# Fitting a minibinder to an acidic and hydrophobic site on a receiver domain

A surface that places carboxylates beside exposed hydrophobic side chains poses a chemical problem. Covering the nonpolar groups is generally favorable, but stripping water from the neighboring charges is costly unless they receive new partners. The target here, a response regulator receiver domain-containing protein from Chitinophagaceae, presented such a surface to an 84-residue helical minibinder.

Target sequence: MTKSTIVYADDDLDDLFIVEQAFAPFADQINLVHVPDGHVALKTLKKLCADGDEPCLVLLDMNMPVMDGRQTLMEMRRLEQLCNIPVAIFTTSSSISDQRFAQEWNARYFTKPLAYEELQQLARTFVRICADEVEK

Starting binder sequence: MKSLIRFLSFLLVKVKKEDFEFVGEMLPRFRKKVQRVVEDEEERKKLYELIEKLAESLKKKDKEKSEEYINELKDYVIEIMRRQ

Predicted structure:
């Protein structure tokens, strides 16, 4: 049995810790790979795809140093090897312009919840998105 | 600042499950985040005082007091956010 890979791009290590806790029940199904910015995200995604380990989902924070989520999503959609990987924007802001941007670039949009129980539910949703992608 | 509230929400879930030792082990991590995120010295001092009270209640395995102090921490963080 091969675990599916979700790449999580976020520079906030405390949010990372809490997200890792929310994904812990799915550790037998999901390998959660963390990257701290869009530059490392693109490099990691290219390597995973070249190695035959294409991620089933990228969780992408909008506010990252070096290369932010907007630039990262746009670059992913422009690169033939990455353009079909499902992306979920996962960010603190609920800006309408960011939601429209996500829709325009074929990404789902999720606001980071304040309640941990809601984050646990989102982790289940992300695993479901990943499972649906793998079945294709 | 919202990340402080998310962390406290996580701790509250763990206190409700009576994971007192685990929550206590997480308090240094939360304290460090307060130090990085909260610039005002008086606001940090009040948060540190509440953290100390929470630590005491966790050592005593006092579920009701531990929940109370976590909620006081959350309320104060929200108050700080509203000042901005």
């Amino acid at each position: 049995m091969t675990k599916s890979t979700i790449v999580y791009a976020d520079d906030d290590l405390d949010d990372l810790f809490i997200v890792e806790q929310a994904f812990a029940p799915f550790a037998d199904q999901i390998n959660l790979v963390h990257v701290p910015d869009g530059h490392v995200a693109l490099k990691t995604l290219k390597k995973l795809c070249a190695d035959g380990d294409e991620p089933c989902l990228v969780l992408l924070d909008m506010n990252m140093p070096v290369m932010d989520g907007r630039q990262t999503l746009m670059e992913m959609r422009r690169l033939e090897q990455l353009c079909n990987i499902p992306v979920a924007i996962f960010t603190t802001s609920s800006s309408i312009s960011d939601q429209r941007f996500a829709q325009e670039w074929n990404a789902r949009y999720f606001t980071k919840p304040l309640a941990y129980e809601e984050l646990q539910q989102l982790a289940r949703t992300f695993v479901r998105i990943c499972a649906d992608e793998v079945e294709k | 600042m919202k990340s402080l509230i998310r962390f406290l929400s996580f701790l509250l879930v763990k206190v409700k499950k009576e994971d007192f030792e685990f929550v206590g082990e997480m308090l240094p991590r939360f304290r460090k985040k307060v130090q990085r995120v909260v610039e005002d010295e008086e606001e940090r001092k009040k948060l540190y005082e509440l953290i100390e009270k929470l630590a005491e209640s966790l050592k005593k395995k006092d579920k009701e007091k531990s929940e109370e102090y976590i909620n006081e921490l959350k309320d104060y963080v929200i108050e700080i956010m509203r000042r901005q």

On the target, D12, D14 and D15 formed an acidic cluster next to the hydrophobic F17 and I18, while a loop from K112 to A115 led into a helix bearing Y116. The binder met this site with its first two helices. All structures were computer models, and all binding effects were predicted from them, not measured.

Each round made one or more substitutions in the parent, meaning the best design up to that point. Target residues are labelled as such below, and all others belong to the binder.

## Round 1: F7L

Introduced into the starting binder, F7L was predicted to be a neutral change for binding. On helix 1, F7 had rested against target F17 and I18, whereas leucine touched target D14 and I18. The smaller hydrophobic side chain seemed an adequate replacement, but it offered no clear advantage and was not kept.

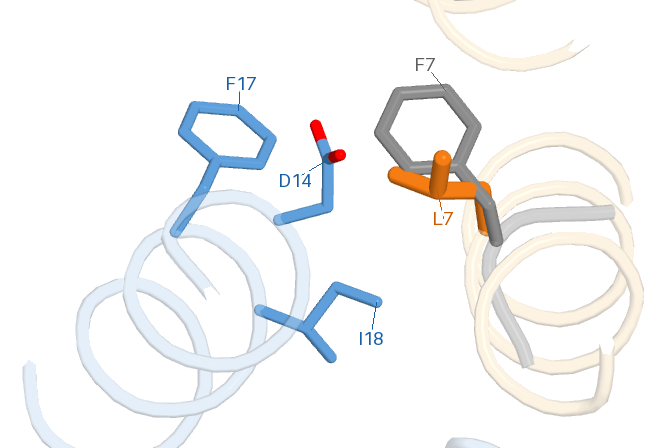
F7L beside target D14, F17 and I18, with the old side chain in gray, the new one in orange and target residues in blue. Here and below, any dashes link polar atoms that lie close in one sampled model; only those that persist from model to model count as bonds in the text.

## Round 2: R6E

When R6E was introduced into the parent, predicted binding was greatly weakened. From helix 1, R6 had formed a salt bridge with target D15 and lain along target K112, P113 and L114, despite sharing that lysine's charge. The variant could not be placed reliably on the target and was discarded. Reversing the charge probably turned attraction to target D15 into repulsion.

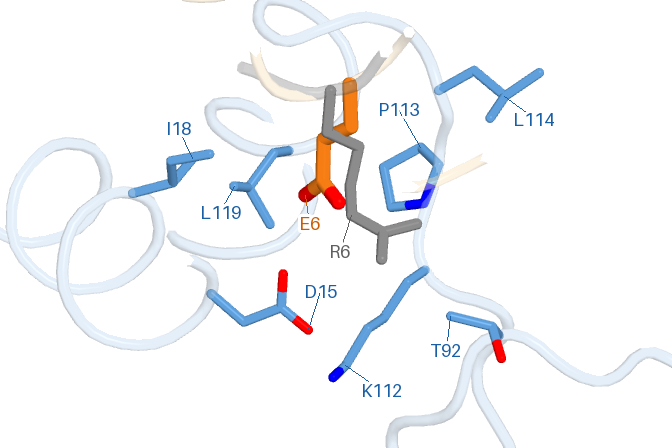
R6E with target residues including D15, K112, P113 and L114.

## Round 3: S9D

Per the model, S9D probably boosted affinity for the target. On helix 1, aspartate preserved serine's hydrogen bond to the backbone of target Y116 and added contact with target A115. A carboxylate may suit this spot because backbone NH groups at the start of a helix often lack partners. Elsewhere, R6 gained a hydrogen bond to target T92 and F7 reached target D14, while V13 lost touch with target E117. This variant became the parent.

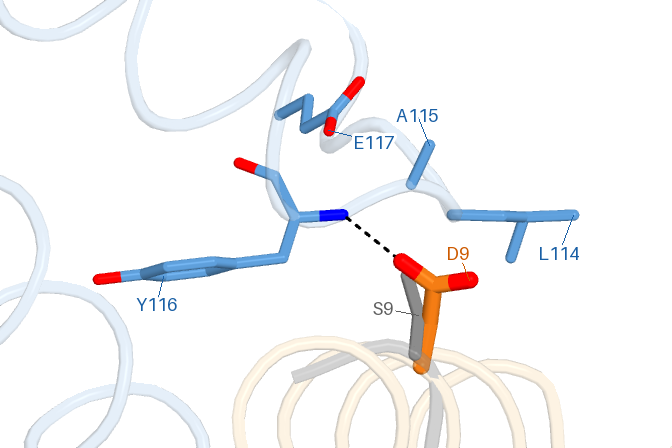
S9D with target L114, A115, Y116 and E117.

## Round 4: R6N, F10I and F22M

The variant combining R6N, F10I and F22M received a computed verdict of strongly detrimental. In the parent, R6 had paired with target D15, F10 on helix 1 had nestled among target F17, I18, Q21 and Y116, and F22 on helix 2 had touched target F17. No dependable binding arrangement emerged, and the loss could not be assigned to any one substitution. None was retained.

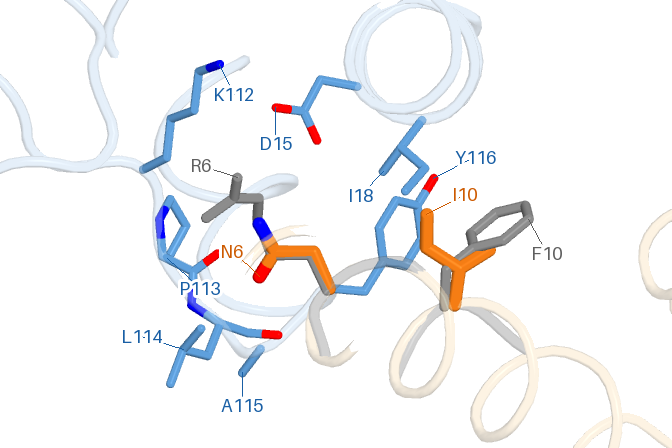
R6N and F10I, laid onto the parent's pose, with target residues including D15, I18, L114 and Y116.

## Round 5: K33F

In models of the complex, the K33F variant bound less favorably than the parent. From helix 2, K33 had made salt bridges with target D12 and D14. Phenylalanine still touched target D14 but could not balance its charge, a likely reason for the decline. R29 also lost its polar links to target L13 and D14. New hydrogen bonds from S3 to target D12 and D15 evidently did not compensate, and the parent stood.

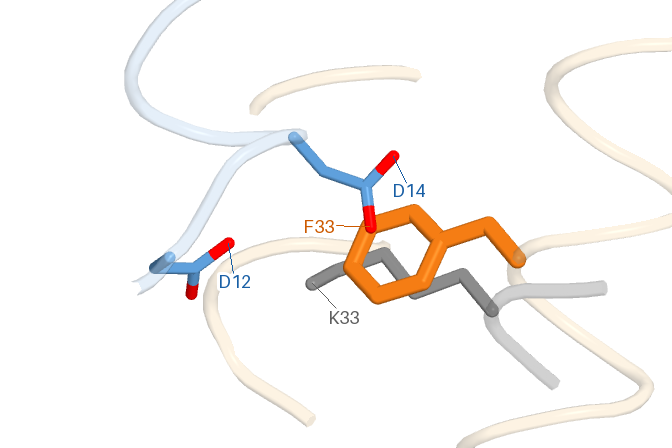
K33F with target D12 and D14.

## Round 6: R29H

The R29H substitution sharply reduced predicted affinity. Reaching out from helix 2, R29 had hydrogen-bonded to the backbone of target L13, paired with target D14 and leaned against target F17. Histidine, shorter and mostly uncharged, sustained none of this, and K33 also lost its bridge to target D12. Arginine's combination of reach and charge probably mattered, and it stayed.

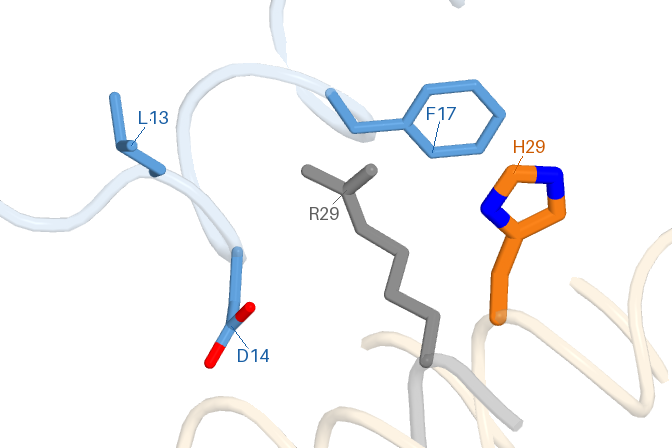
R29H with target L13, D14 and F17.

## Round 7: M26L

Introduced into this binder, M26L was a predicted improvement for binding. Both side chains lay against target F17 from helix 2, so the contacts alone did not explain the gain. Leucine is less flexible than methionine and may have given up less freedom on meeting the ring. M26L was carried forward alongside S9D.

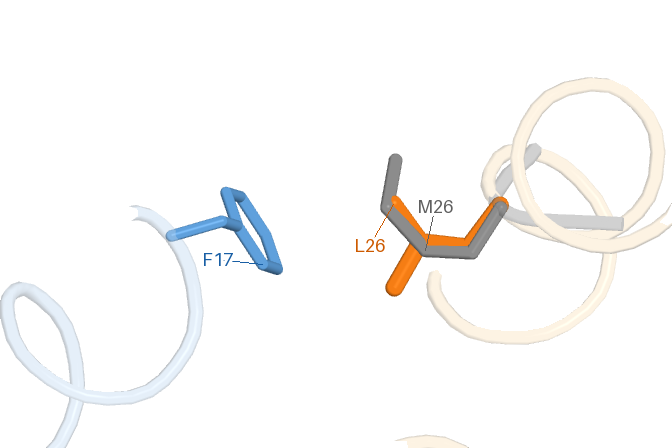
M26L with target F17.

## Round 8: S3A, R6K and F10Q

When S3A, R6K and F10Q were introduced together on helix 1, modelled binding was severely weakened. S3 had only grazed target D12 and D15, whereas R6 and F10 had been central to the interface. Lysine preserved charge without arginine's broad hydrogen-bonding group, and glutamine replaced an aromatic ring with a polar amide. Either could have hurt, but the variant's placement was too uncertain to interpret, and it was dropped.

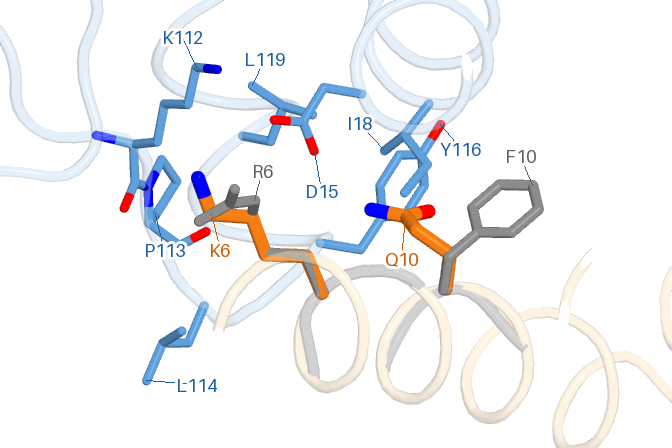
R6K and F10Q, superimposed on the parent's pose, with target residues including D15, I18, K112 and Y116.

## Round 9: F10I

Per the model, F10I alone probably lowered affinity by a large margin. Phenylalanine had spanned target F17, I18, Q21 and Y116, and with isoleucine no well-defined complex emerged. Hydrophobicity by itself thus seemed insufficient, perhaps because a short, branched side chain could not fill the space of a flat ring. This substitution might have been enough to cause the loss in round 4. F10 was retained.

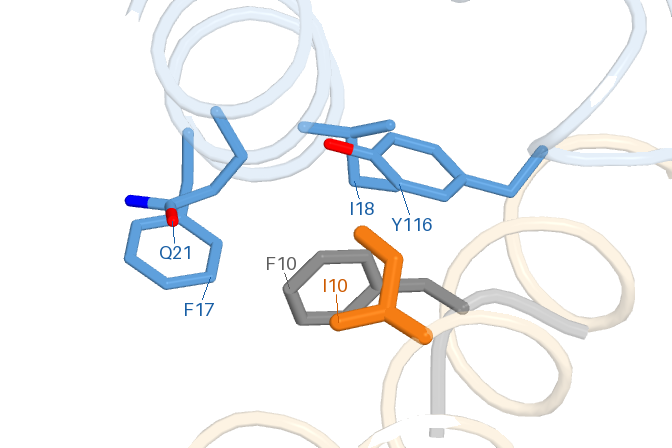
F10I with target F17, I18, Q21 and Y116.

## Round 10: K33S, V37K and E64K

For the variant carrying K33S, V37K and E64K, the computed verdict was beneficial. On helix 2, position 33 exchanged its salt bridges with target D12 and D14 for a hydrogen bond to the latter. K37 took over both bridges from a position where valine had made no lasting contact. Position 64, on helix 4, stayed off the interface, although its charge reversal could have favored approach to an acidic site.

Elsewhere, S3 gained a hydrogen bond to target D12, R6 reached target I18, F7 shifted from target I18 to F17, and R29 lost its bridge to target D14. No substitution could be credited alone from this comparison, and all three entered the parent.

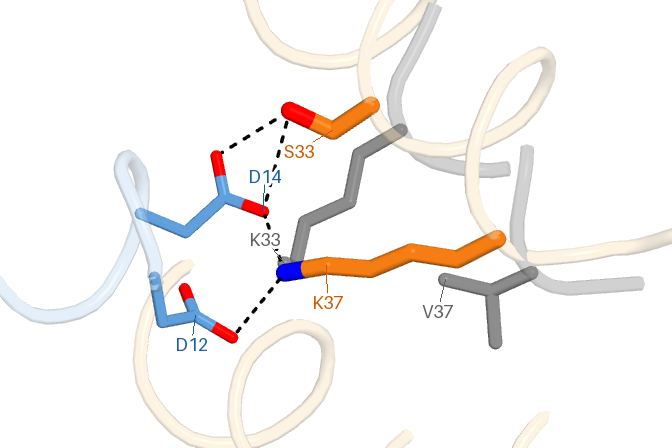
K33S and V37K with target D12 and D14.

## Round 11: S33K

In the modelled complex, the S33K variant bound less favorably than the parent. Restoring lysine recovered its salt bridges with target D12 and D14, and R29 regained its own with target D14, but S3 lost its hydrogen bond to target D12 and the packing of R6 and F7 shifted back. With R36 and K37 already serving these acids, another cation may have crowded the patch. Serine was preferred in this background and remained.

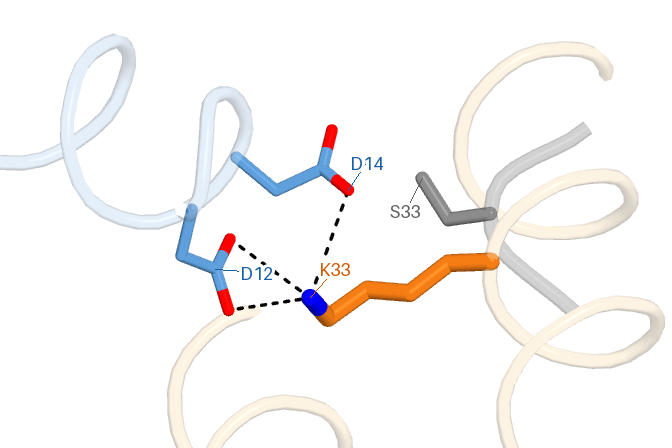
S33K with target D12 and D14.

## Round 12: R6Q, F10K and S33N

Together, the R6Q, F10K and S33N substitutions greatly reduced predicted affinity. They removed the charge facing target D15, put a charge where a ring had met hydrophobic target residues, and enlarged a hydrogen-bond partner of target D14. The model could not settle on a bound position. Earlier rounds cast suspicion on positions 6 and 10, though their effects were not separable here. The parent was unchanged.

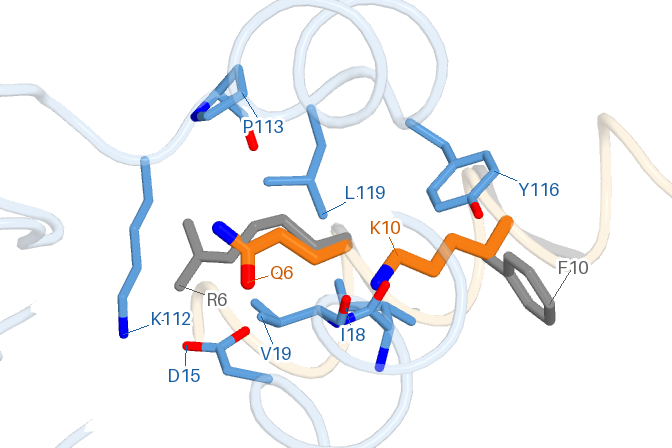
R6Q and F10K, overlaid on the parent's pose, with target residues including D15, I18, K112 and Y116.

## Round 13: L73A

Introduced into this binder, L73A was a neutral change for predicted binding. Neither side chain engaged the target from this position on helix 4. R29 lost its hydrogen bond to the backbone of target L13, apparently at little cost. The substitution was not adopted.

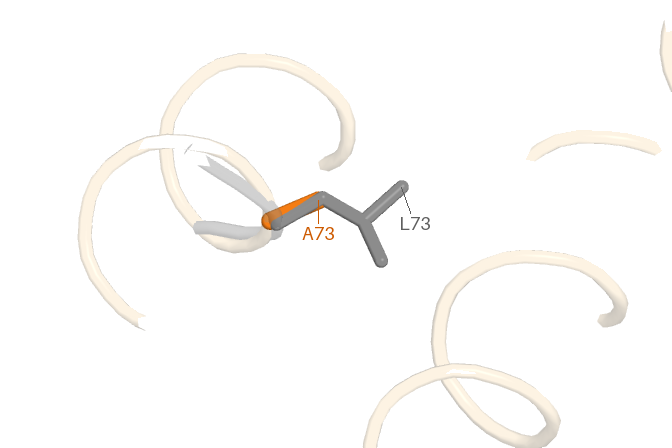
L73A, with no target residue near enough to be drawn.

## Round 14: S33D

When S33D was introduced into the parent, computed binding was weakened. Serine's hydrogen bond to target D14 gave way to a close approach between two carboxylates, and R36 lost its salt bridge to the same residue. Repulsion was the likely cause: unlike D9, which faced target backbone, this aspartate faced another acid. Serine stayed.

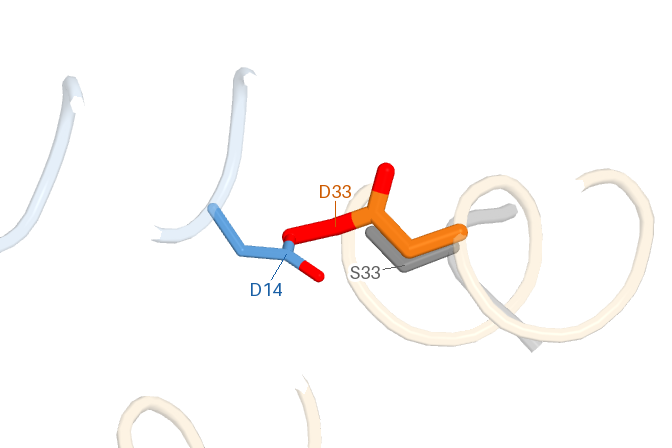
S33D with target D14.

## Round 15: L26I

Per the model, L26I probably did not alter affinity appreciably. Isoleucine met target F17 as leucine had, suggesting that either branched shape could serve here. The hydrogen bond from R29 to the backbone of target L13 again disappeared without an evident penalty. The parent kept leucine.

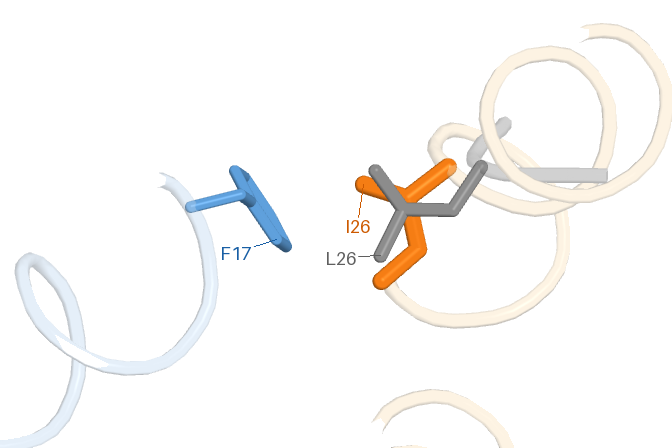
L26I with target F17.

## Round 16: L4Y

The computed verdict on the L4Y variant was detrimental. On helix 1, L4 had only brushed target D14, whereas tyrosine pressed against it. That acid lost both its contact with F7 and its salt bridge with R36, while F7 replaced R6 against target I18. The bulky ring may have displaced better partners, and it was rejected.

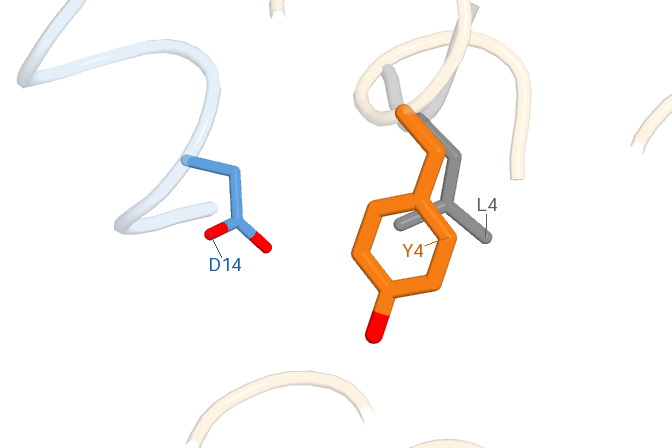
L4Y with target D14.

## Round 17: K2S, R6K and F7L

In models of the complex, the variant with K2S, R6K and F7L bound less favorably than the parent. Near the start of helix 1, S2 scarcely reached target T92 and L114, where K2 had rested. K6 kept the bridge to target D15 and contact with target L114, but lacked arginine's hydrogen bond to target T92 and its wider packing. L7 touched target D14, F17 and I18, while F10 lost contact with the last of these.

Because F7L had been neutral in an earlier background, the thinner contacts at positions 2 and 6 were the likelier cause. The variant was set aside.

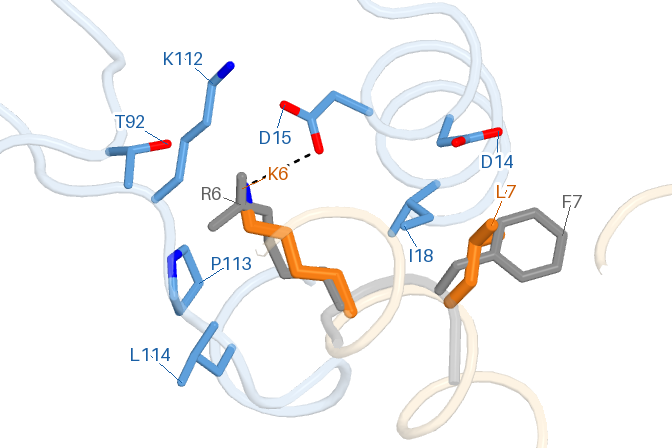
R6K and F7L with target residues including D14, D15, I18, T92 and L114.

## Round 18: K45E

The K45E substitution was neutral with respect to predicted affinity. Position 45, on helix 3, lay outside the interface with either charge, and contacts elsewhere were unchanged. The site was probably too remote for the reversal to matter, and the parent kept lysine.

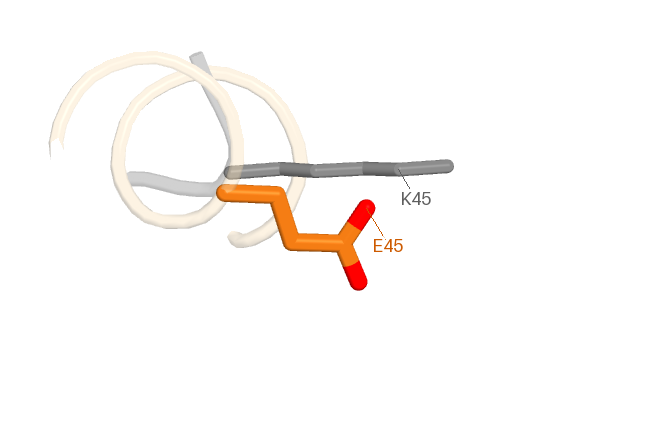
K45E, with no target residue close enough to appear.

## Round 19: M81K

Introduced into this binder, M81K made essentially no difference to predicted binding. Neither residue held a contact with the target from helix 4, and the result suggested that extra positive charge was not useful simply anywhere on the binder. It was not carried forward.

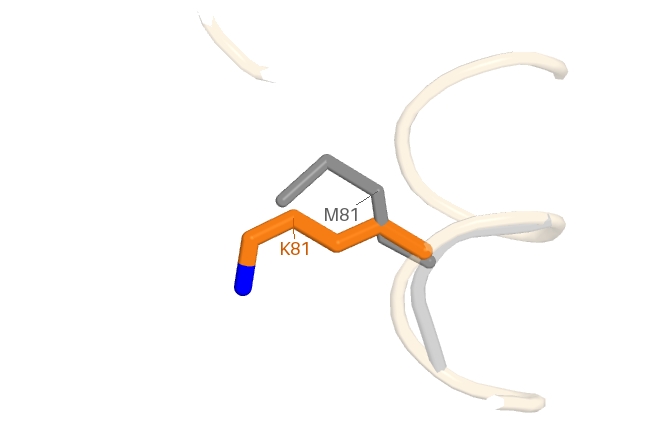
M81K, with no target residue within drawing range.

## What this target wants from a binder

The best design carried S9D, M26L, K33S, V37K and E64K. It was predicted to bind far more favorably than the starting binder, with a confidently modelled interface.

Final binder sequence: MKSLIRFLDFLLVKVKKEDFEFVGELLPRFRKSVQRKVEDEEERKKLYELIEKLAESLKKKDKKKSEEYINELKDYVIEIMRRQ

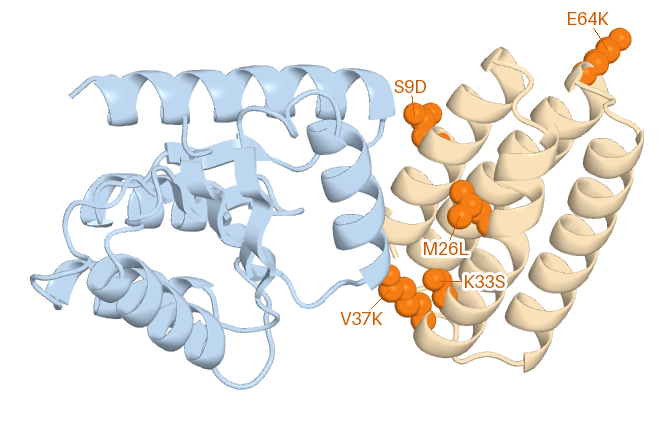
The final complex, with the target in pale blue, the binder in pale orange and side chains that differ from the start as orange spheres.

On helix 1, the predictions favored arginine at position 6, pairing with target D15 while lying along the target loop, and phenylalanine at position 10, spanning target F17, I18, Q21 and Y116. Aspartate was preferred to serine at position 9, facing the backbone of target Y116. Position 7 accepted either phenylalanine or leucine.

On helix 2, they favored leucine or isoleucine at position 26 against target F17, with arginine at position 29 reaching the same ring. Target D12 and D14 were best served by a design combining the cations R36 and K37 with a small, neutral hydrogen-bonding serine at position 33, although V37K and the accompanying E64K were never tested alone.

The predictions argued against reversing the charge at position 6, trading the ring at position 10 for isoleucine, or shortening R29 to histidine. They also disfavored an acid at position 33 and aromatic bulk at positions 4 or 33, all beside target D14. Single substitutions away from the interface changed little. Overall, the models favored well-placed positive charge over more of it, together with close hydrophobic packing around target F17, I18 and Y116.